# Stepwise mutation of an antibody Fv against a SnoaL-like protein

The starting design was an antibody Fv directed at a SnoaL-like domain-containing protein from Sphingomonadales. All structures and outcomes described here were computed, and none was verified by experiment.

Target sequence: MSAEAALRRTAERYALGADRRDKTLWREVLADDVEITGPGFAIVGREANLGSIDHLAHAFKATRHVVHDQDVTVEGDTARGETRSTAEHRMTGPDGRDLLLVWAIRYQDCWRREGESWKFTRRALIVDWEELRPVGDVGGGAA

Starting design: VH: QVQLVQSGAEVKKPGASVKVSCKASGYTLTSPEMHWVRQAPGQGLEWMGYILLPLNLAKYNEKFKGKATMTSDTSASTAYMELSSLRSDDTAVYYCARAEPGFQFLDYWGQGTTVTVSS VL: DIVMTQSPSTLSASVGDRVTITCKASQSISMYLAWYQQKPGKAPKLLISDGSTLQSGVPSRFSGSGSGTEFTLTISSLQPDDFATYFCQQYDKYPYTFGQGTKLEIK

The two are predicted to dock like this:
């Protein structure tokens, strides 16, 4: 697997870990000293960052993070670049309707190789735009 | 840097209404929620509810239903809270606050708006 | 509604002391508790989220612990800047609720 493919795989596993509420996946993709930042927050350290999975589960009924394109530069055991993604968040609105919050995301990413894997040392989340709209379940159930 | 700037202090008579504004400044929209918190003189903090800014939809603490009306003007990056039928026990400082994006704890606060209701 | 009970209501201590403030929830709130500091005439400032996560820019002498129904804020070595009222807040279930506050006074 090329370094670029491994960097993308780390981003995909991050997305799956968030959506499956899988802290074990996140432990495998986050370095112990990782910093994850976004508009209005900065969380330092792997264990502190695992708490974000709990917050996603608490705030949203479901999430789906989709990894799109990446533009990366690899220098020995480190890498940096940008990962583009879409994050969908299902939530119950104040009036009881199901809502979908959608973020158009650019991650400014840094990785370090640790053994056979590449782990995030930094992810800076930039939300370029968002959409909030009504949403429904497929077919209203088991049709 | 995110700042929430609230409208100035208000002195009102019983029975009147007041509308407090909260404008985001130097701010990229990342959380759709704006929360309102009140603090009566010498008292603790009370969560009043929140508004989803893009949809102009509010969730109220039951205690404040019928007293407070929250609205938004997304084009002006401004949330509003109107208090109706003011009484002396509505005298308080009213804060707007935002949850950290993806989280529900309040890490951005306005400076507060003092509303004084006196006859 | 989840009732948050803080103790003590007032705490007098000297610079250098280790101080502890407790917050008890009337039902389990898991880890969804924040601690705020409020100085007179100012808005609250977030210190700790999720029971124990220290916020950026908050001095390391502040720490939080606990989960479920009982939570503790500790200042390991009290400084003059720590004069304030401290509030806990649960954000597990609506309506969100705050503790009554603990006023920290220096002797």
């Amino acid at each position: 697997m090329s370094a670029e493919a491994a960097l993308r795989r780390t981003a995909e596993r991050y997305a799956l870990g968030a959506d499956r509420r899988d802290k074990t996946l996140w432990r495998e993709v986050l370095a112990d000293d990782v910093e994850i930042t976004g508009p209005g927050f900065a969380i330092v350290g792997r264990e502190a960052n695992l708490g974000s999975i709990d917050h996603l589960a608490h705030a949203f009924k479901a999430t789906r993070h989709v990894v799109h394109d990446q533009d990366v530069t690899v220098e020995g055991d480190t890498a940096r670049g940008e990962t583009r993604s879409t994050a969908e968040h299902r939530m119950t609105g104040p009036d009881g309707r199901d809502l979908l919050l959608v973020w158009a995301i650019r991650y400014q990413d840094c990785w370090r190789r640790e053994g056979e894997s590449w782990k995030f040392t930094r992810r800076a989340l930039i939300v370029d735009w968002e959409e909030l709209r009504p949403v429904g379940d497929v077919g209203g159930g088991a049709a | 840097q995110v700042q929430l700037v609230q409208s100035g202090a208000e002195v009102k008579k019983p029975g009147a209404s007041v509308k407090v504004s909260c404008k985001a400044s130097g701010y990229t929209l990342t959380s759709p929620e704006m929360h309102w918190v009140r603090q009566a003189p010498g008292q603790g903090l009370e969560w009043m509810g929140y508004i989803l800014l893009p949809l102009n939809l509010a969730k109220y603490n039951e205690k404040f239903k019928g007293k407070a009306t929250m609205t938004s003007d997304t084009s002006a990056s401004t949330a509003y809270m109107e208090l109706s039928s003011l009484r002396s026990d509505d005298t308080a400082v009213y804060y707007c606050a935002r949850a950290e994006p993806g989280f529900q704890f309040l890490d951005y606060w306005g400076q507060g708006t003092t509303v004084t209701v006196s006859s | 509604d989840i009732v948050m009970t803080q103790s003590p209501s007032t705490l007098s201590a000297s610079v250098g002391d280790r101080v502890t403030i407790t917050c008890k929830a009337s039902q389990s709130i898991s880890m969804y508790l924040a601690w705020y500091q409020q100085k007179p005439g100012k808005a609250p400032k977030l210190l700790i989220s999720d029971g124990s996560t220290l916020q950026s820019g908050v001095p390391s002498r502040f720490s939080g612990s606990g989960s479920g129904t009982e939570f503790t804020l500790t200042i390991s070595s009290l400084q003059p800047d720590d004069f304030a009222t401290y509030f806990c807040q649960q954000y597990d279930k609506y309506p969100y609720t705050f503790g009554q506050g603990t006023k920290l006074e220096i002797k």

Heavy- and light-chain residues carry the prefixes H: and L:, and target residues carry none. Numbering is sequential along each chain, without an antibody scheme.

In the starting model, CDR-H2 lay against M91, P94, L99 and L132, largely through hydrophobic side chains. In CDR-H3, H:F103 rested against F41, I43 and H55. The light chain met a target helix, forming hydrogen bonds to H55, H58 and the backbone of D54. Each step mutated the best design so far, called the incumbent, and was compared with it.

## Step 1: H:G102L + H:Q104K

With H:G102L + H:Q104K, predicted binding improved greatly over the starting design, and both mutations were carried forward. Glycine had only grazed the target, whereas H:L102 reached F41, L56, F60, H89 and W103. H:K104 stayed against A59 but lacked the glutamine's hydrogen bond to H58. Filling a largely aromatic site with leucine was a plausible source of the gain, although neither mutation was tested alone.

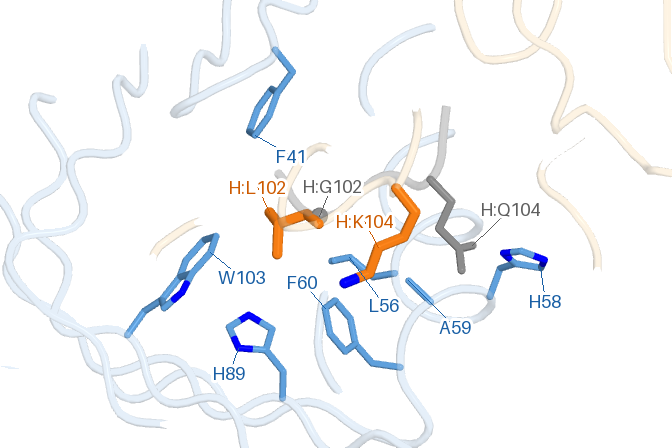
H:G102L + H:Q104K, with old side chains in gray, new ones in orange and target residues, including F41, L56, F60 and W103, in blue. Throughout, dashed lines are the polar contacts of just the one model drawn; some don't hold up in repeat predictions, and the text doesn't count them.

## Step 2: H:L55W + H:L102V

With H:L55W + H:L102V present, the binder's hold was predicted to loosen, and the incumbent stood. H:W55 left L99 for R133 and P134, staying on L132 and hydrogen-bonding to its backbone. H:V102 kept F60 and W103 and added H55, but lost F41, L56 and H89. Valine may have been too small for its site, or tryptophan too bulky for its own.

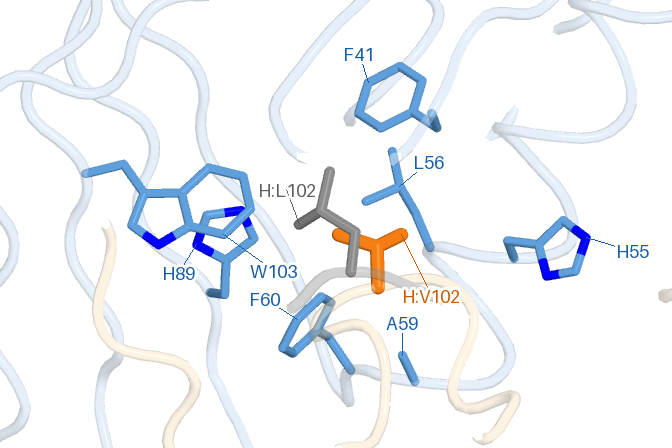
H:L102V among target residues including F41, H55, L56, F60 and W103.

## Step 3: H:L55Q

The predicted effect of H:L55Q on binding was about neutral, so it was not adopted. Glutamine preserved the leucine's contacts with L99 and L132 and added a hydrogen bond to the L132 backbone. The position apparently accepted an uncharged polar side chain that covered the same surface.

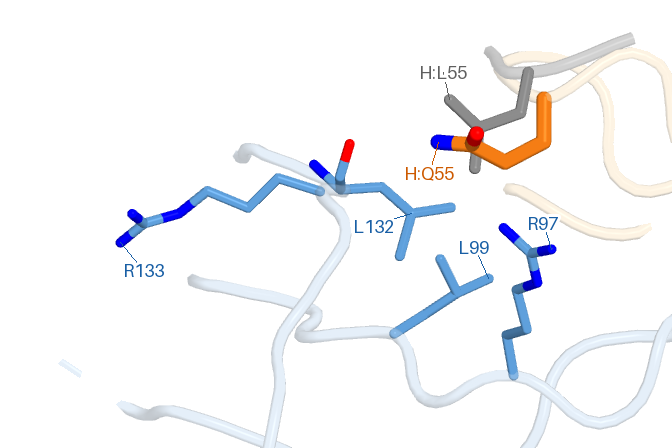
H:L55Q beside R97, L99, L132 and R133.

## Step 4: L:D92Q

L:D92Q weakened predicted binding relative to the incumbent and was discarded. Aspartate had hydrogen-bonded to H58 through both its backbone and its side chain, while glutamine kept only the backbone bond. Elsewhere, H:L102 lost contact with L56. The short carboxylate may have suited the histidine better, though either loss could have contributed.

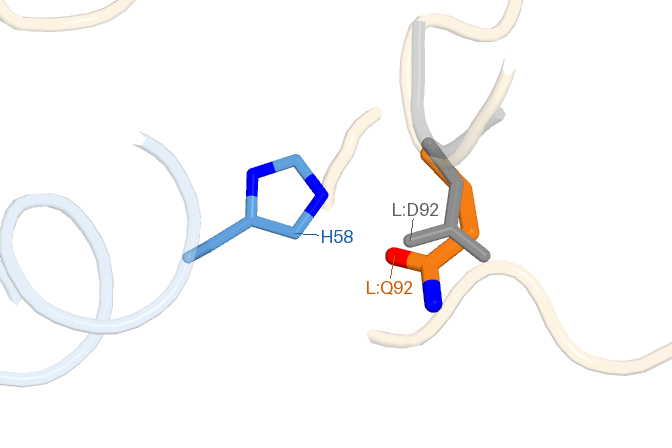
L:D92Q next to H58 of the target.

## Step 5: H:T30I + L:Y32W

When H:T30I + L:Y32W was present, the modelled hold on the target tightened, and this design became the incumbent. H:I30 touched both P39 and V127, where threonine in the previous incumbent had touched only V127. L:W32 exchanged the tyrosine's hydrogen bond to the D54 backbone for packing against that residue, and still covered H55 and H58. Nearby, L:Y91 gained packing against H58, while L:M31 left H55. Both mutations added nonpolar surface, and either could have supplied the benefit.

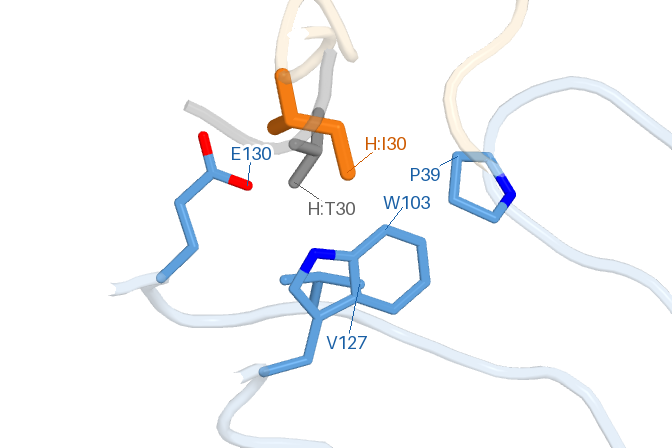
H:T30I with P39, W103, V127 and E130.

## Step 6: H:I30H + H:L57Y

The computed effect of H:I30H + H:L57Y on binding was detrimental, and the pair was dropped. H:H30 still met P39 and V127, and H:Y57 still met P94, so the local contacts did not explain the decline. The side-chain hydrogen bond from L:D92 to H58 also disappeared, with uncertain consequence.

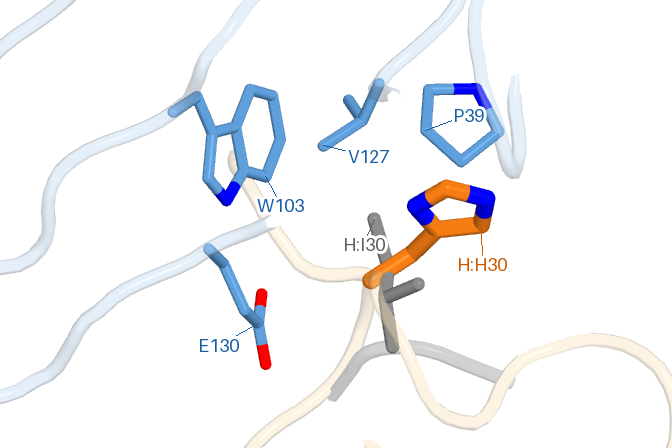
H:I30H near P39, W103, V127 and E130.

## Step 7: H:T28I + H:F103L

For H:T28I + H:F103L, predicted binding fell below that of the incumbent, which was retained. H:I28 merely brushed V127, from a position that had lacked any steady contact. H:L103 kept the phenylalanine's contacts with F41 and H55 but lost S52, and neighboring H:L102 lost F41. An aromatic ring may have fitted between F41 and H55 better than leucine did, but the pairing left the cause open.

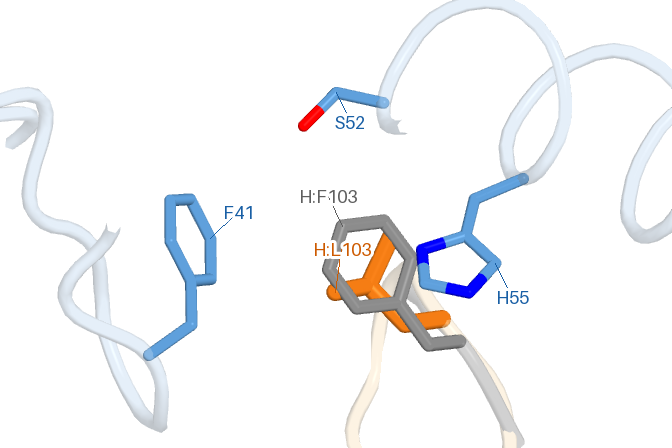
H:F103L with F41, S52 and H55.

## Step 8: H:N56D

With H:N56D in place, the binder's hold was expected to stay about the same, and the incumbent remained. Neither asparagine nor aspartate made steady contact with the target, which probably explained why the added charge mattered little.

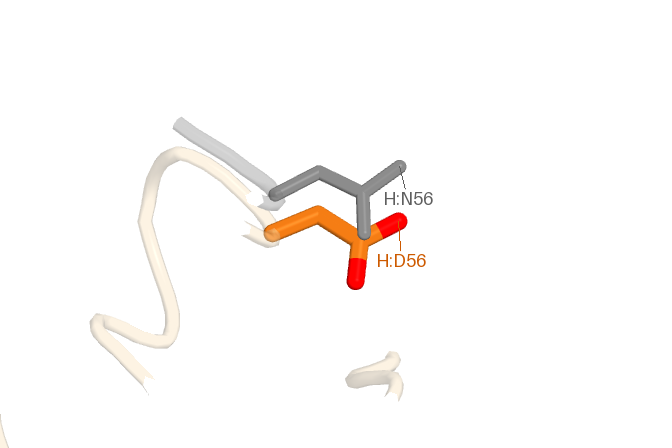
H:N56D, with no target residue near enough to be drawn.

## Step 9: H:K104W

H:K104W had a roughly neutral effect on modelled binding and was not kept. Tryptophan retained the lysine's contacts with A59 and F60 and extended to M91, while L:D92 lost its side-chain hydrogen bond to H58. These changes may have offset each other, or neither may have mattered much.

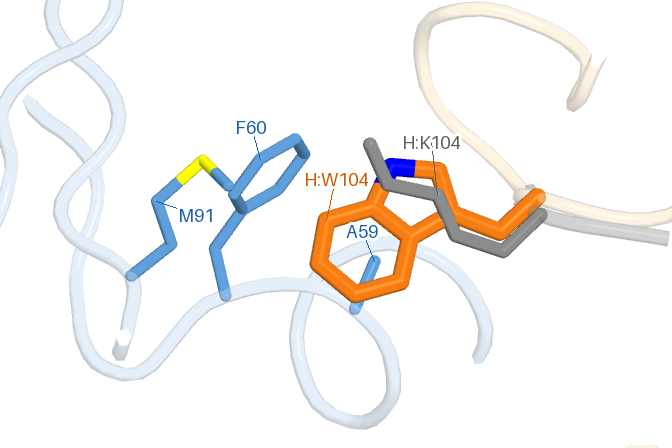
H:K104W beside A59, F60 and M91.

## Step 10: H:L52D + H:L55E

H:L52D + H:L55E weakened predicted binding relative to the incumbent and was rejected. H:D52 kept P94 but lost M91 and L132. H:E55 gave up L99 and L132 and formed a salt bridge with R97, and the side-chain bond from L:D92 to H58 was again absent. The salt bridge apparently could not make up for replacing two leucines with carboxylates on a hydrophobic patch.

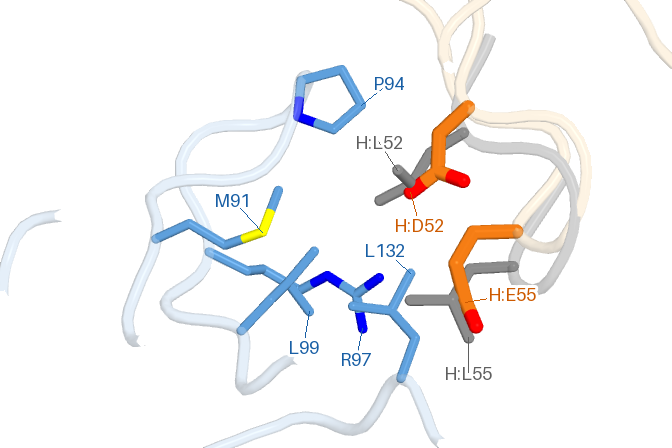
H:L52D + H:L55E with M91, P94, R97, L99 and L132.

## Step 11: H:P101I

Once H:P101I was present, the binder's hold was predicted to tighten, and the mutation was carried forward. Proline had lain against P39 and W103, whereas isoleucine engaged F60, M91 and L101. The pose shifted as well: H:E100 lost its contacts with G40, H:L102 left F41 and gained H55, H:K104 reached H58, and H:L57 reached D95. The gain plausibly came from seating a branched aliphatic side chain in a hydrophobic cluster, perhaps helped by removing proline's constraint on the loop.

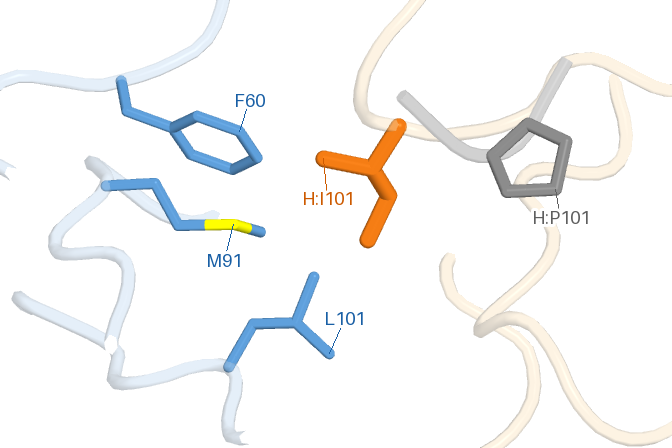
H:P101I with F60, M91 and L101, the old binder superposed on the new pose.

## Step 12: L:W32H

The predicted effect of L:W32H on binding was detrimental, so tryptophan stayed. Its indole had spanned D54, H55 and H58, while histidine touched only H58, and L:Y91 lost its packing there. New contacts from L:M31 and L:D50 to H55, and a backbone hydrogen bond from L:D92 to H58, did not compensate. This face of the helix appeared to favor a broad aromatic surface.

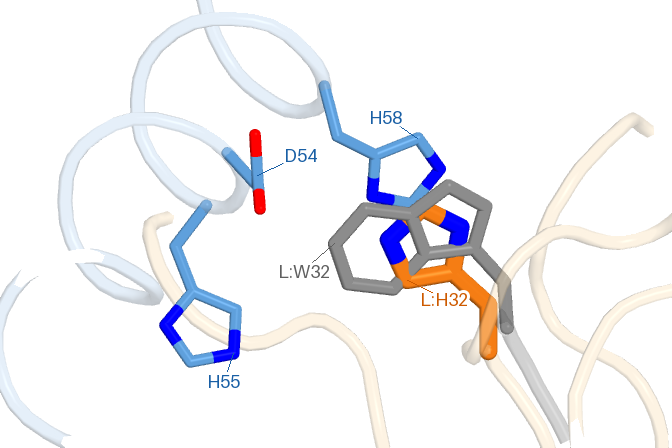
L:W32H alongside D54, H55 and H58.

## Step 13: H:T28S + L:K93S

H:T28S + L:K93S left predicted binding essentially unchanged relative to the incumbent, and neither mutation was adopted. Neither original residue had made steady contact with the target. H:S28 only skimmed P39 and L:S93 remained disengaged, although L:D92 gained a backbone hydrogen bond to H58. Both positions seemed peripheral.

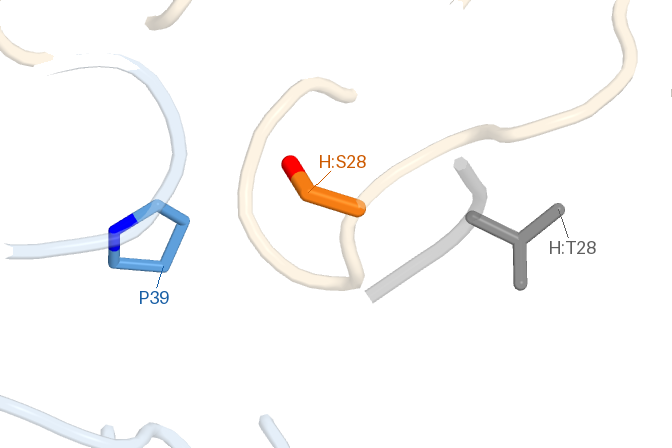
H:T28S near P39, the old binder superposed on the new pose.

## Step 14: H:I101Y + H:F103D

With H:I101Y + H:F103D present, the computed hold on the target loosened, and the incumbent stood. H:Y101 kept M91 and L101 but lost F60. H:D103 hydrogen-bonded to H55 in place of the phenylalanine's packing against F41 and H55. Lost nonpolar contact was a likely cause, though it could not be assigned to one position.

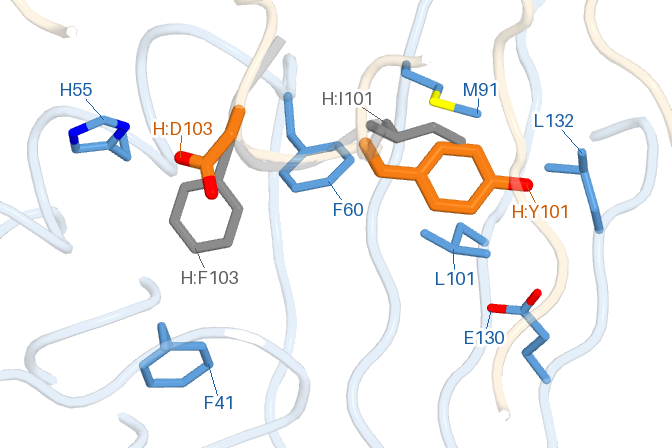
H:I101Y + H:F103D among target residues including F41, H55, F60, M91 and L101.

## Step 15: H:I30Y + H:L55H

The modelled effect of H:I30Y + H:L55H on binding was about neutral, and the pair was set aside. In the incumbent's pose, H:I30 only grazed E130, whereas tyrosine reached P39 and V127 and hydrogen-bonded to the V127 backbone. H:H55 kept L132, lost L99 and bonded to E130, and H:S31 gained a bond to W103. However, H:L52 withdrew from P94 and L132, and H:P54 from L132. The new hydrogen bonds may simply have balanced the lost CDR-H2 packing.

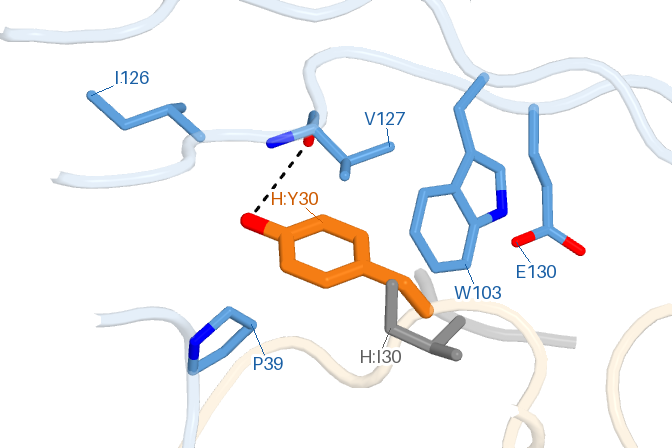
H:I30Y with P39, W103, I126, V127 and E130.

## Step 16: H:L57V

With H:L57V, predicted binding was about level with the incumbent, which was retained. Valine touched P94 and D95 just as leucine had, suggesting that this target loop did not require the longer side chain.

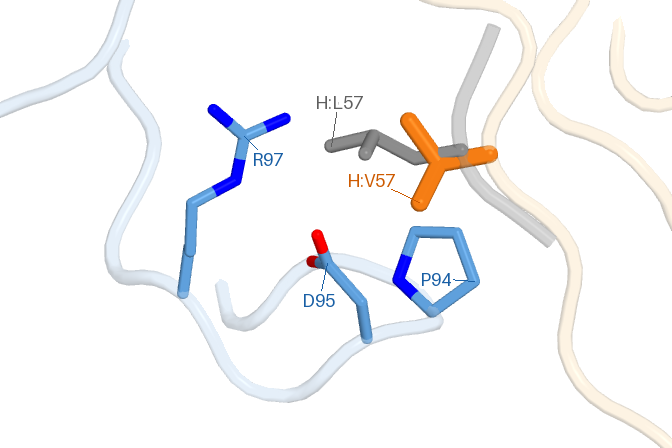
H:L57V beside P94, D95 and R97.

## Step 17: H:L57E + H:L102I

When H:L57E + H:L102I was present, the binder's hold was predicted to remain much the same, and the pair was not adopted. H:E57 kept P94 and formed a salt bridge with R97, but sat near the like charge of D95. H:I102 contacted F60 and W103 where leucine had contacted H55 and L56. Attraction may have cancelled repulsion at the first position, while the second traded comparable packing.

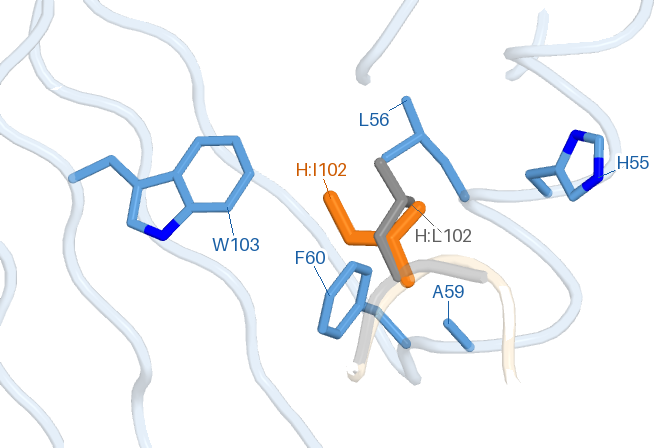
H:L102I with H55, L56, A59, F60 and W103.

## The final design

The best design overall was the incumbent from step 11, carrying H:T30I + H:P101I + H:G102L + H:Q104K + L:Y32W. It was predicted to bind far better than the starting design, and its interface was modelled with confidence.

Final design: VH: QVQLVQSGAEVKKPGASVKVSCKASGYTLISPEMHWVRQAPGQGLEWMGYILLPLNLAKYNEKFKGKATMTSDTSASTAYMELSSLRSDDTAVYYCARAEILFKFLDYWGQGTTVTVSS VL: DIVMTQSPSTLSASVGDRVTITCKASQSISMWLAWYQQKPGKAPKLLISDGSTLQSGVPSRFSGSGSGTEFTLTISSLQPDDFATYFCQQYDKYPYTFGQGTKLEIK

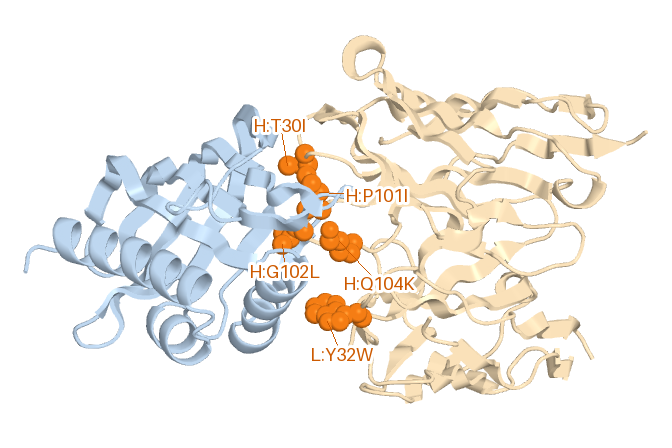
The whole final complex, with the target in pale blue, the binder in pale orange and side chains that differ from the start as orange spheres.

## What the target wanted from a binder

The predictions favored a hydrophobic CDR-H3, with H:I101 against F60, M91 and L101, a leucine-sized side chain at H:102 near H55 and L56, and aromatic H:F103 against F41 and H55. Of these, only the isoleucine's benefit was isolated. On the light chain, they favored the broad ring of L:W32 across D54, H55 and H58, flanked by hydrogen bonds from L:D50 and the L:Y91 backbone, and they preferred aspartate to glutamine at L:92.

In CDR-H2, the predictions favored keeping H:L52, H:P54 and H:L55 over the nonpolar patch of P94, L99 and L132, although glutamine served about as well at H:55. Positions H:56, H:57 and H:104 tolerated the single substitutions tried. The changes to avoid were a small ring at L:32 and, on the evidence of paired mutations, smaller side chains at H:102 or H:103 and acidic residues at H:52, H:55 or H:103. Designs that gained hydrogen bonds or salt bridges at the expense of hydrophobic packing showed no predicted improvement.